The target is a Sel1 repeat family protein from Brevibacillus fluminis.

Target sequence: MYREGWGVKRDYAKAIELFEQSGDDHALSNLGYMYQTGQGVKQDSEKAYFYYIQAAEKGDNNAQYNIAMVFLSGQGMERNLDLAEHYLKAATAQGNEEAAVILTELRKYTCQPSYLSMLRVRAQITPAQRVLLQAFRDL

Starting minibinder sequence: HHLSLPAILARVVFLRNYVRKRRGKLSRAELEEIVAALQELLRQAEAETDPRKAAEKADVIRQTKAAIAEVRRLMQ

The two are predicted to dock like this:
């Protein structure tokens, strides 16, 4: 497999061509991952988000989760909590447990914004609560 | 088959950020392509008929029209 088994740049370029030609949700999600991490291509968060949005539209669970985190945090794209909730809900419907617990925490915040202040003073928080705090560290 | 309203909005948000990050650096041809893409997204949002989505539809249409207007101002 060009992406998984090979570390040379030429092999990544071929994998990108194949993923773009297929256009399916998994291939687009892999393109998003490659650009997000700089694996075989120059890292480019904007291209990563472009491919993640398309993969998420086609139902890819990982892309739905990843683009939800982007809309939640506002890192590199304008924060949009309605889109974050939508994509977390879609990933949850496909069995993504991480998305499910984060969605629960997001809804607590949108229901009562003081929830964030309460989390900041707790001695112990869950991993999902830590994700919410990290995403909202600029608030 | 058709893009959902959230999928349309995600693309609108992406394109708006794309243009804003490149203010003054995009050619007229590139801006025209972006307007054309936004106009197609607007057409798809306007095609939504589910009355349960009326408020969401209106919001997506409003934001798409605003993005189109923003890009067109850069073409003047």
């Amino acid at each position: 497999m060009y992406r998984e088994g090979w570390g040379v740049k030429r092999d990544y370029a071929k994998a990108i061509e194949l993923f773009e030609q297929s256009g399916d949700d998994h291939a687009l999600s892999n393109l998003g991952y490659m650009y997000q991490t700089g694996q075989g291509v120059k890292q480019d968060s904007e291209k990563a988000y472009f491919y993640y949005i398309q993969a998420a539209e086609k139902g890819d669970n990982n892309a739905q989760y990843n683009i939800a985190m982007v809309f939640l945090s506002g890192q590199g794209m304008e924060r949009n909590l309605d889109l974050a909730e939508h994509y977390l809900k879609a990933a949850t419907a496909q069995g993504n447990e991480e998305a499910a617990v984060i969605l629960t925490e997001l809804r607590k915040y949108t229901c009562q914004p003081s929830y964030l202040s309460m989390l900041r003073v707790r001695a112990q928080i869950t991993p999902a609560q830590r994700v919410l705090l990290q995403a909202f560290r600029d608030l | 088959h058709h893009l959902s309203l959230p999928a349309i909005l995600a693309r609108v948000v992406f394109l708006r950020n794309y243009v804003r990050k490149r203010r003054g650096k995009l050619s007229r041809a590139e801006l025209e392509e972006i307007v054309a893409a936004l106009q197609e997204l607007l057409r798809q949002a306007e095609a939504e008929t589910d009355p349960r989505k009326a408020a969401e539809k209106a919001d997506v249409i409003r934001q798409t029209k605003a993005a189109i207007a923003e890009v067109r101002r850069l073409m003047q």

Every structure and every effect on binding described here comes from a computer prediction, not from a measurement.

The first design makes the change A7R in the binder's first helix, where alanine rests against the target's E57. It comes out far behind the starting design in the prediction, with no reliable placement on the target. Arginine beside glutamate looks attractive, but there may be too little room here for a long side chain.

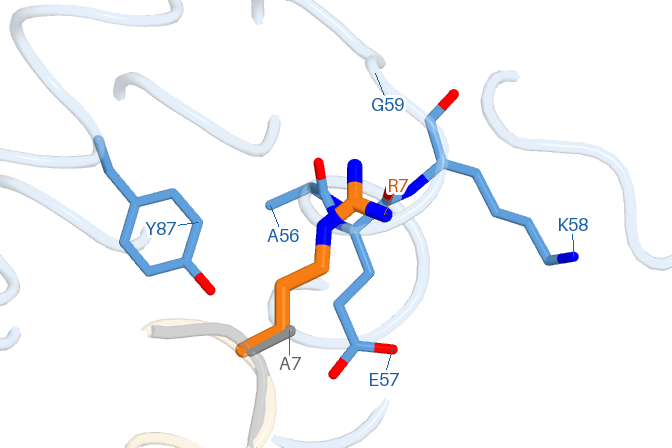
The change A7R near target E57 and Y87, with the old side chain gray, the new one orange and target residues blue. These views use one predicted model apiece and draw its polar contacts as dashes; the text counts only contacts that most of the models share.

Next is S4P+L9E+F14W+N17S. Binder S4 has no steady partner, while L9 touches target L83, F14 lies against target E46, Y49, F50 and I53, and N17 meets target M77. The prediction puts this design behind. W14 reaches additional target residues, and both it and S17 form hydrogen bonds to the target's backbone. E9 bonds to target N80, but binder R16 loses its salt bridge to target E78. That loss, or a charge beside the target's nonpolar L83, may outweigh the gains, though no single change can be blamed.

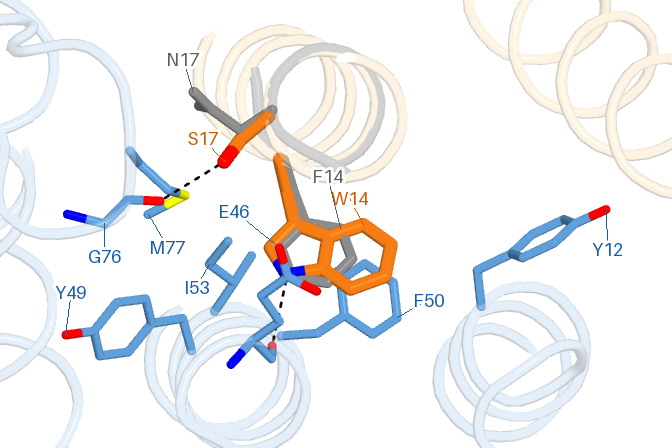
F14W and N17S among target E46, Y49, F50, I53, G76 and M77.

A10V enlarges a binder alanine that sits against target I53 and F71. This design lands far behind in the prediction. Valine keeps both partners and adds target L83, but binder A7 leaves target E57, and binder R11 and F14 now reach target F19. The branched side chain probably nudges the helix out of position.

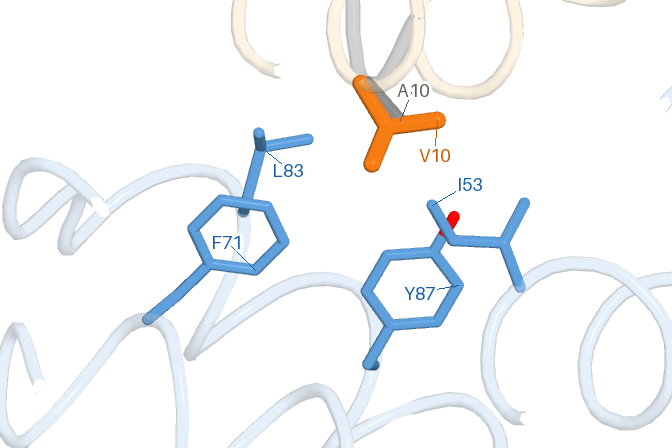
A10V beside target I53, F71, L83 and Y87.

R11K+F14A alters the binder's salt bridge to target E57 and the ring lying on target E46, Y49, F50 and I53. In the prediction, the pair falls far behind, and the binder finds no dependable position. Removing a large hydrophobic contact is the likelier cause, although the lysine may contribute.

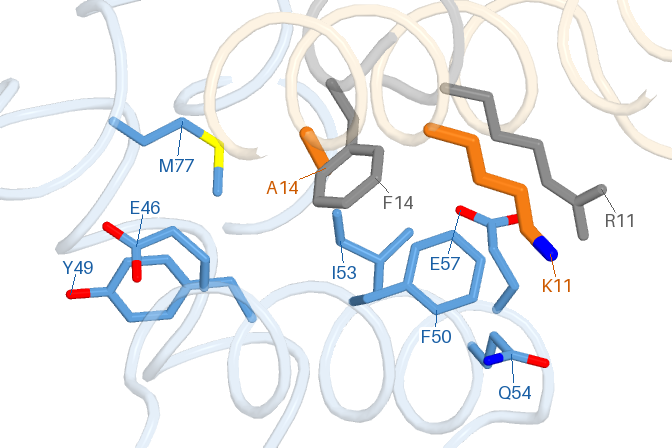
R11K+F14A with target E46, Y49, F50, I53 and E57.

P6I replaces the binder proline that touches target H86. It comes out behind in the prediction. Isoleucine retains that contact and adds target Y87, while the bridge from binder R16 to target E78 disappears. Proline often suits the beginning of a helix, and its compact shape may matter more here than extra contact.

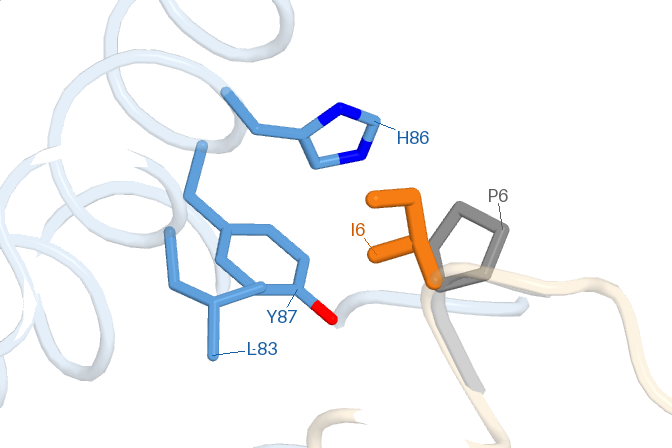
P6I near target L83, H86 and Y87.

P6R swaps the same proline, next to target H86, for a long, charged residue. The prediction leaves it far behind, without a trustworthy bound arrangement. There are no contacts to interpret, but both replacements are consistent with a preference for something compact and rigid.

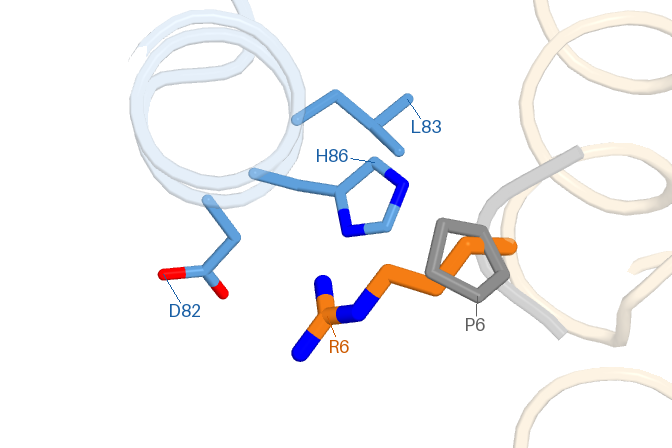
P6R near target D82, L83 and H86.

In A7K+K21D, the binder gives up the alanine against target E57 and a lysine that hydrogen bonds to the backbone of target G76. This design is far behind in the prediction and cannot be placed with confidence. Crowding at position 7 is again plausible, as is repulsion between the new aspartate and the target's acidic residues.

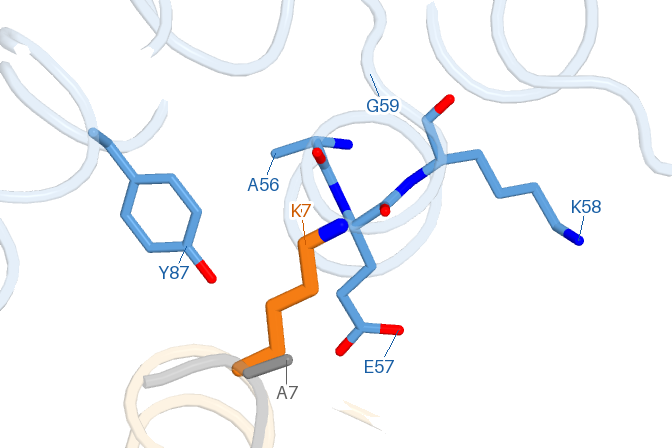
A7K with target A56, E57, K58, G59 and Y87.

L3I+A10P+R16M+K21I follows. Binder L3 only grazes target E57, A10 sits against target I53 and F71, R16 pairs with target E78, and K21 bonds to target G76. The combination comes out far behind in the prediction, with no convincing complex. Proline inside a helix breaks backbone hydrogen bonding, so A10P is a natural suspect, but two polar links are removed as well.

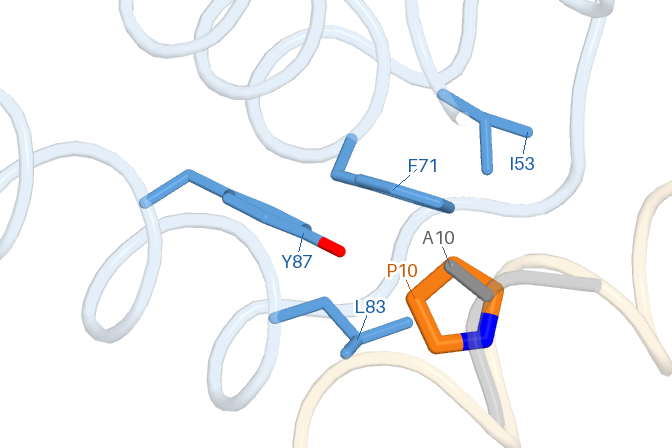
A10P beside target I53, F71, L83 and Y87.

R16K keeps the positive charge on the binder residue that pairs with target E78. It comes out ahead in the prediction and becomes the running best, so later designs build on it. Lysine preserves the salt bridge, and binder F14 gains contact with target M77. The shorter side chain may let the helix settle better, though the contacts do not clearly explain the gain.

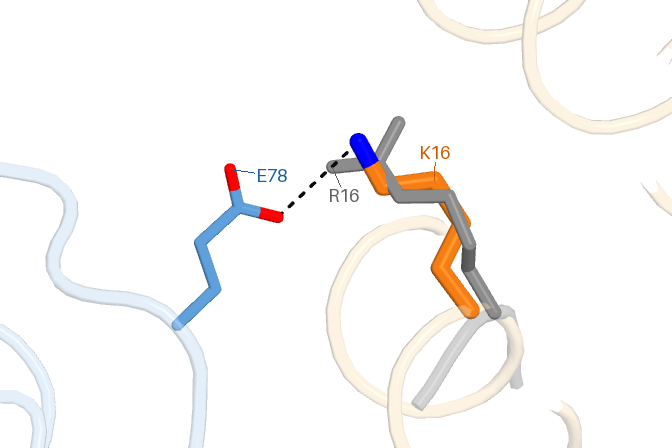
R16K opposite target E78.

R22Q neutralizes a binder arginine that forms a salt bridge with target E46. The prediction places it far behind the running best. Glutamine holds no steady contact, and although binder K21 takes up a bridge to the same glutamate, that does not compensate. This end of the helix seems to need its own hold on target E46.

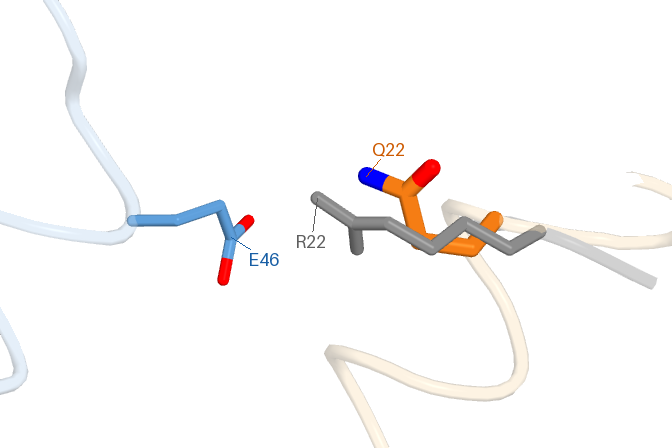
R22Q opposite target E46.

With L9M+V13T+N17Y+K21F, the affected binder residues are L9 on target L83, V13 on target F71 and M77, N17 on target M77 and the G76 backbone, and K21, now just brushing target E46. The design ends up far behind in the prediction, its placement uncertain. Putting polar threonine into a hydrophobic contact could be costly, but the four effects cannot be separated.

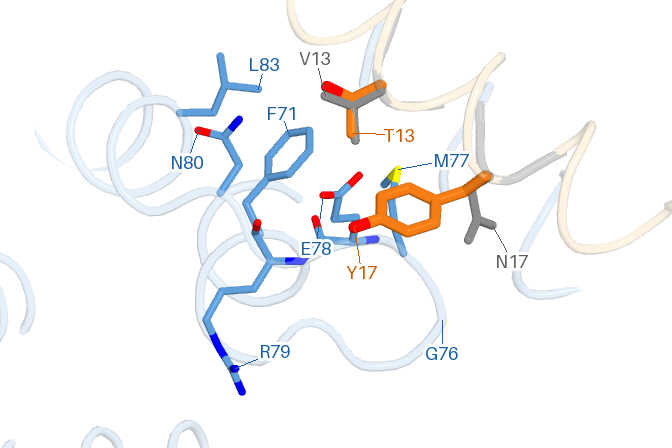
V13T and N17Y near target F71, G76, M77 and L83.

R20I removes a binder arginine that, in the running best, also forms a salt bridge with target E78. It comes out behind in the prediction. Isoleucine finds no lasting partner, while binder K21 regains its bond to target G76. The lost charge pair is the likely cost.

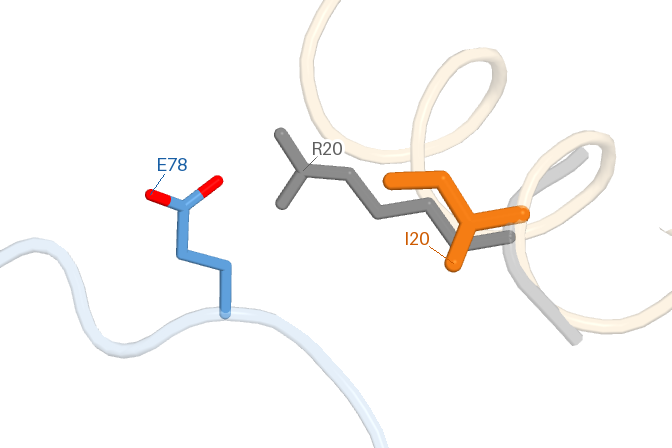
R20I opposite target E78.

R20Y exchanges that same partner of target E78 for an aromatic residue. This too falls behind in the prediction. Tyrosine makes no steady contact, and binder F14 slips away from target Y49. Together, the two replacements suggest that position 20 contributes through charge rather than bulk.

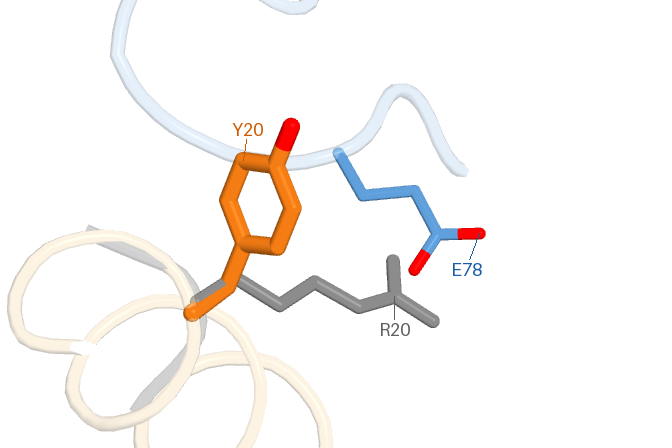
R20Y opposite target E78.

The next design is F14W+Y18R+R22H+E33R. Binder F14 lies on target E46, Y49, F50, I53 and M77. Binder Y18 touches target E46, R22 forms a salt bridge with it, and E33, in the binder's second helix, has no steady target contact. The prediction puts this set ahead, and all four changes enter the running best.

W14 keeps the old ring's partners and adds a hydrogen bond to the backbone of target E46, which phenylalanine's side chain cannot make. R18 now supplies a salt bridge to that glutamate, and H22 hydrogen bonds to it. This may explain why losing R22 is tolerated here, unlike in R22Q. F14W also appears in an earlier design that falls behind, so the credit belongs to the combination.

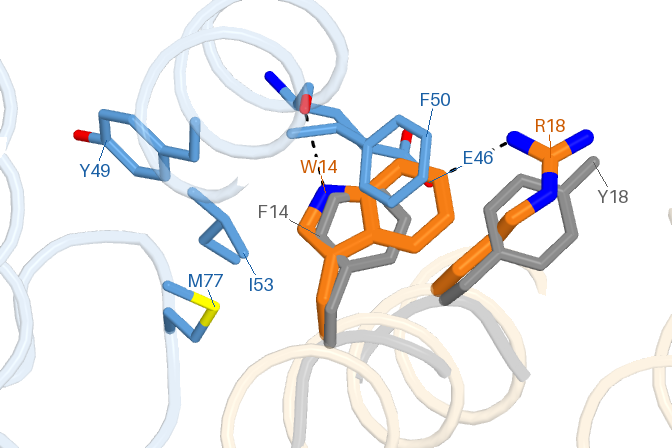
F14W and Y18R with target E46, Y49, F50, I53 and M77.

S4Q+L9A+A10G+R20M is applied to this running best, where binder S4 hydrogen bonds to target E57, L9 touches target L83, A10 meets target I53, F71 and Y87, and R20 pairs with target E78. The result is far behind in the prediction. Q4 and M20 lose their partners, A9 still reaches target L83, and G10 only skims the surface. Thinner packing, a more flexible helix and the lost polar links may all contribute.

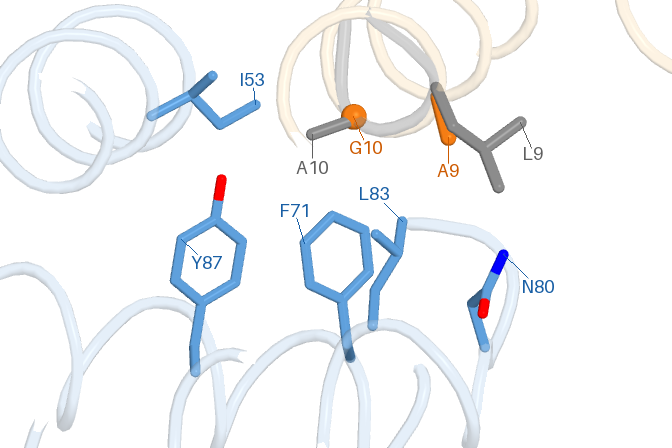
L9A and A10G near target I53, F71, N80, L83 and Y87.

N17Y+A67L changes the binder asparagine that touches target M77 and bonds to the G76 backbone, along with an alanine in the binder's third helix that has no steady target contact. The pair comes out ahead in the prediction, and both changes are kept. Y17 gives up the hydrogen bond but spreads across target E46, Y49, G76 and M77, and binder K21 gains a salt bridge to target E46. L67 stays off the interface, making the tyrosine the likelier contributor, though it is never tested alone. If so, the earlier setback involving N17Y may reflect its different neighbors.

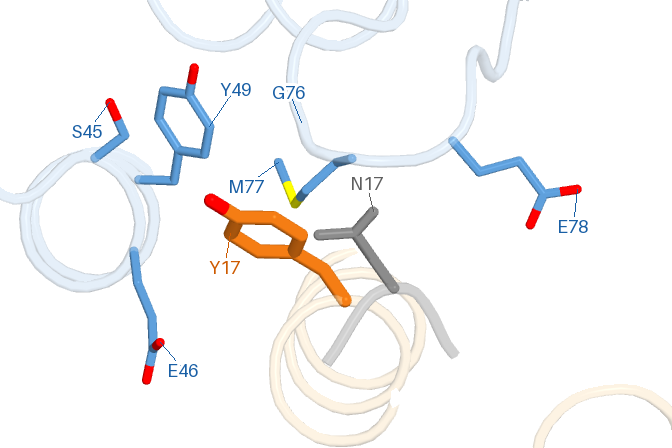
N17Y among target E46, Y49, G76 and M77.

The overall best design carries F14W+R16K+N17Y+Y18R+R22H+E33R+A67L. It comes out far ahead of the start in the prediction, with a confidently modelled interface.

Final sequence: HHLSLPAILARVVWLKYRVRKHRGKLSRAELERIVAALQELLRQAEAETDPRKAAEKADVIRQTKALIAEVRRLMQ

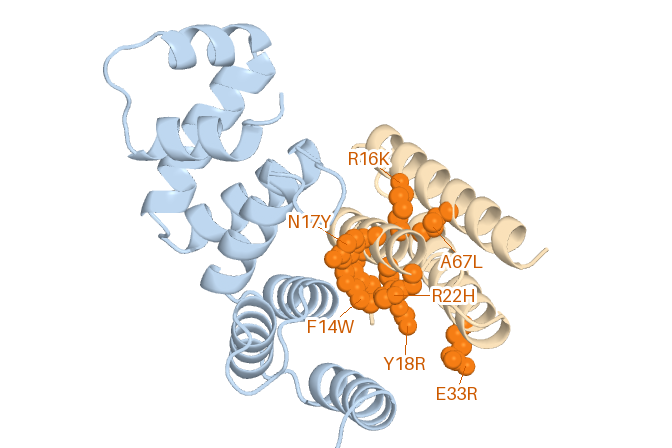
The final complex, with the target pale blue, the binder pale orange and side chains that differ from the start as orange spheres.

Against this target, the predictions favor an interface carried by the binder's first helix, with compact residues at its beginning: P6 against target H86, A7 against target E57, and A10 against target I53, F71 and Y87. Hydrophobic L9 and V13 cover target L83, F71 and M77, although neither is changed in isolation. Further along, the favored combinations put large aromatic residues at binder positions 14 and 17, over the patch around target Y49 and M77.

Around these contacts, the predictions favor positive or hydrogen-bonding partners for the target's glutamates: binder R11 for E57, binder K16 for E78, and binder R18, K21 and H22 for E46. They also favor keeping binder R20, although its salt bridge is not among the final design's steady contacts. They argue against long side chains at binder positions 6 and 7, against replacing A10 with valine and probably with proline or glycine, against designs that strip the ring from position 14, and against changes that leave position 20 or 22 unable to reach its acidic partner.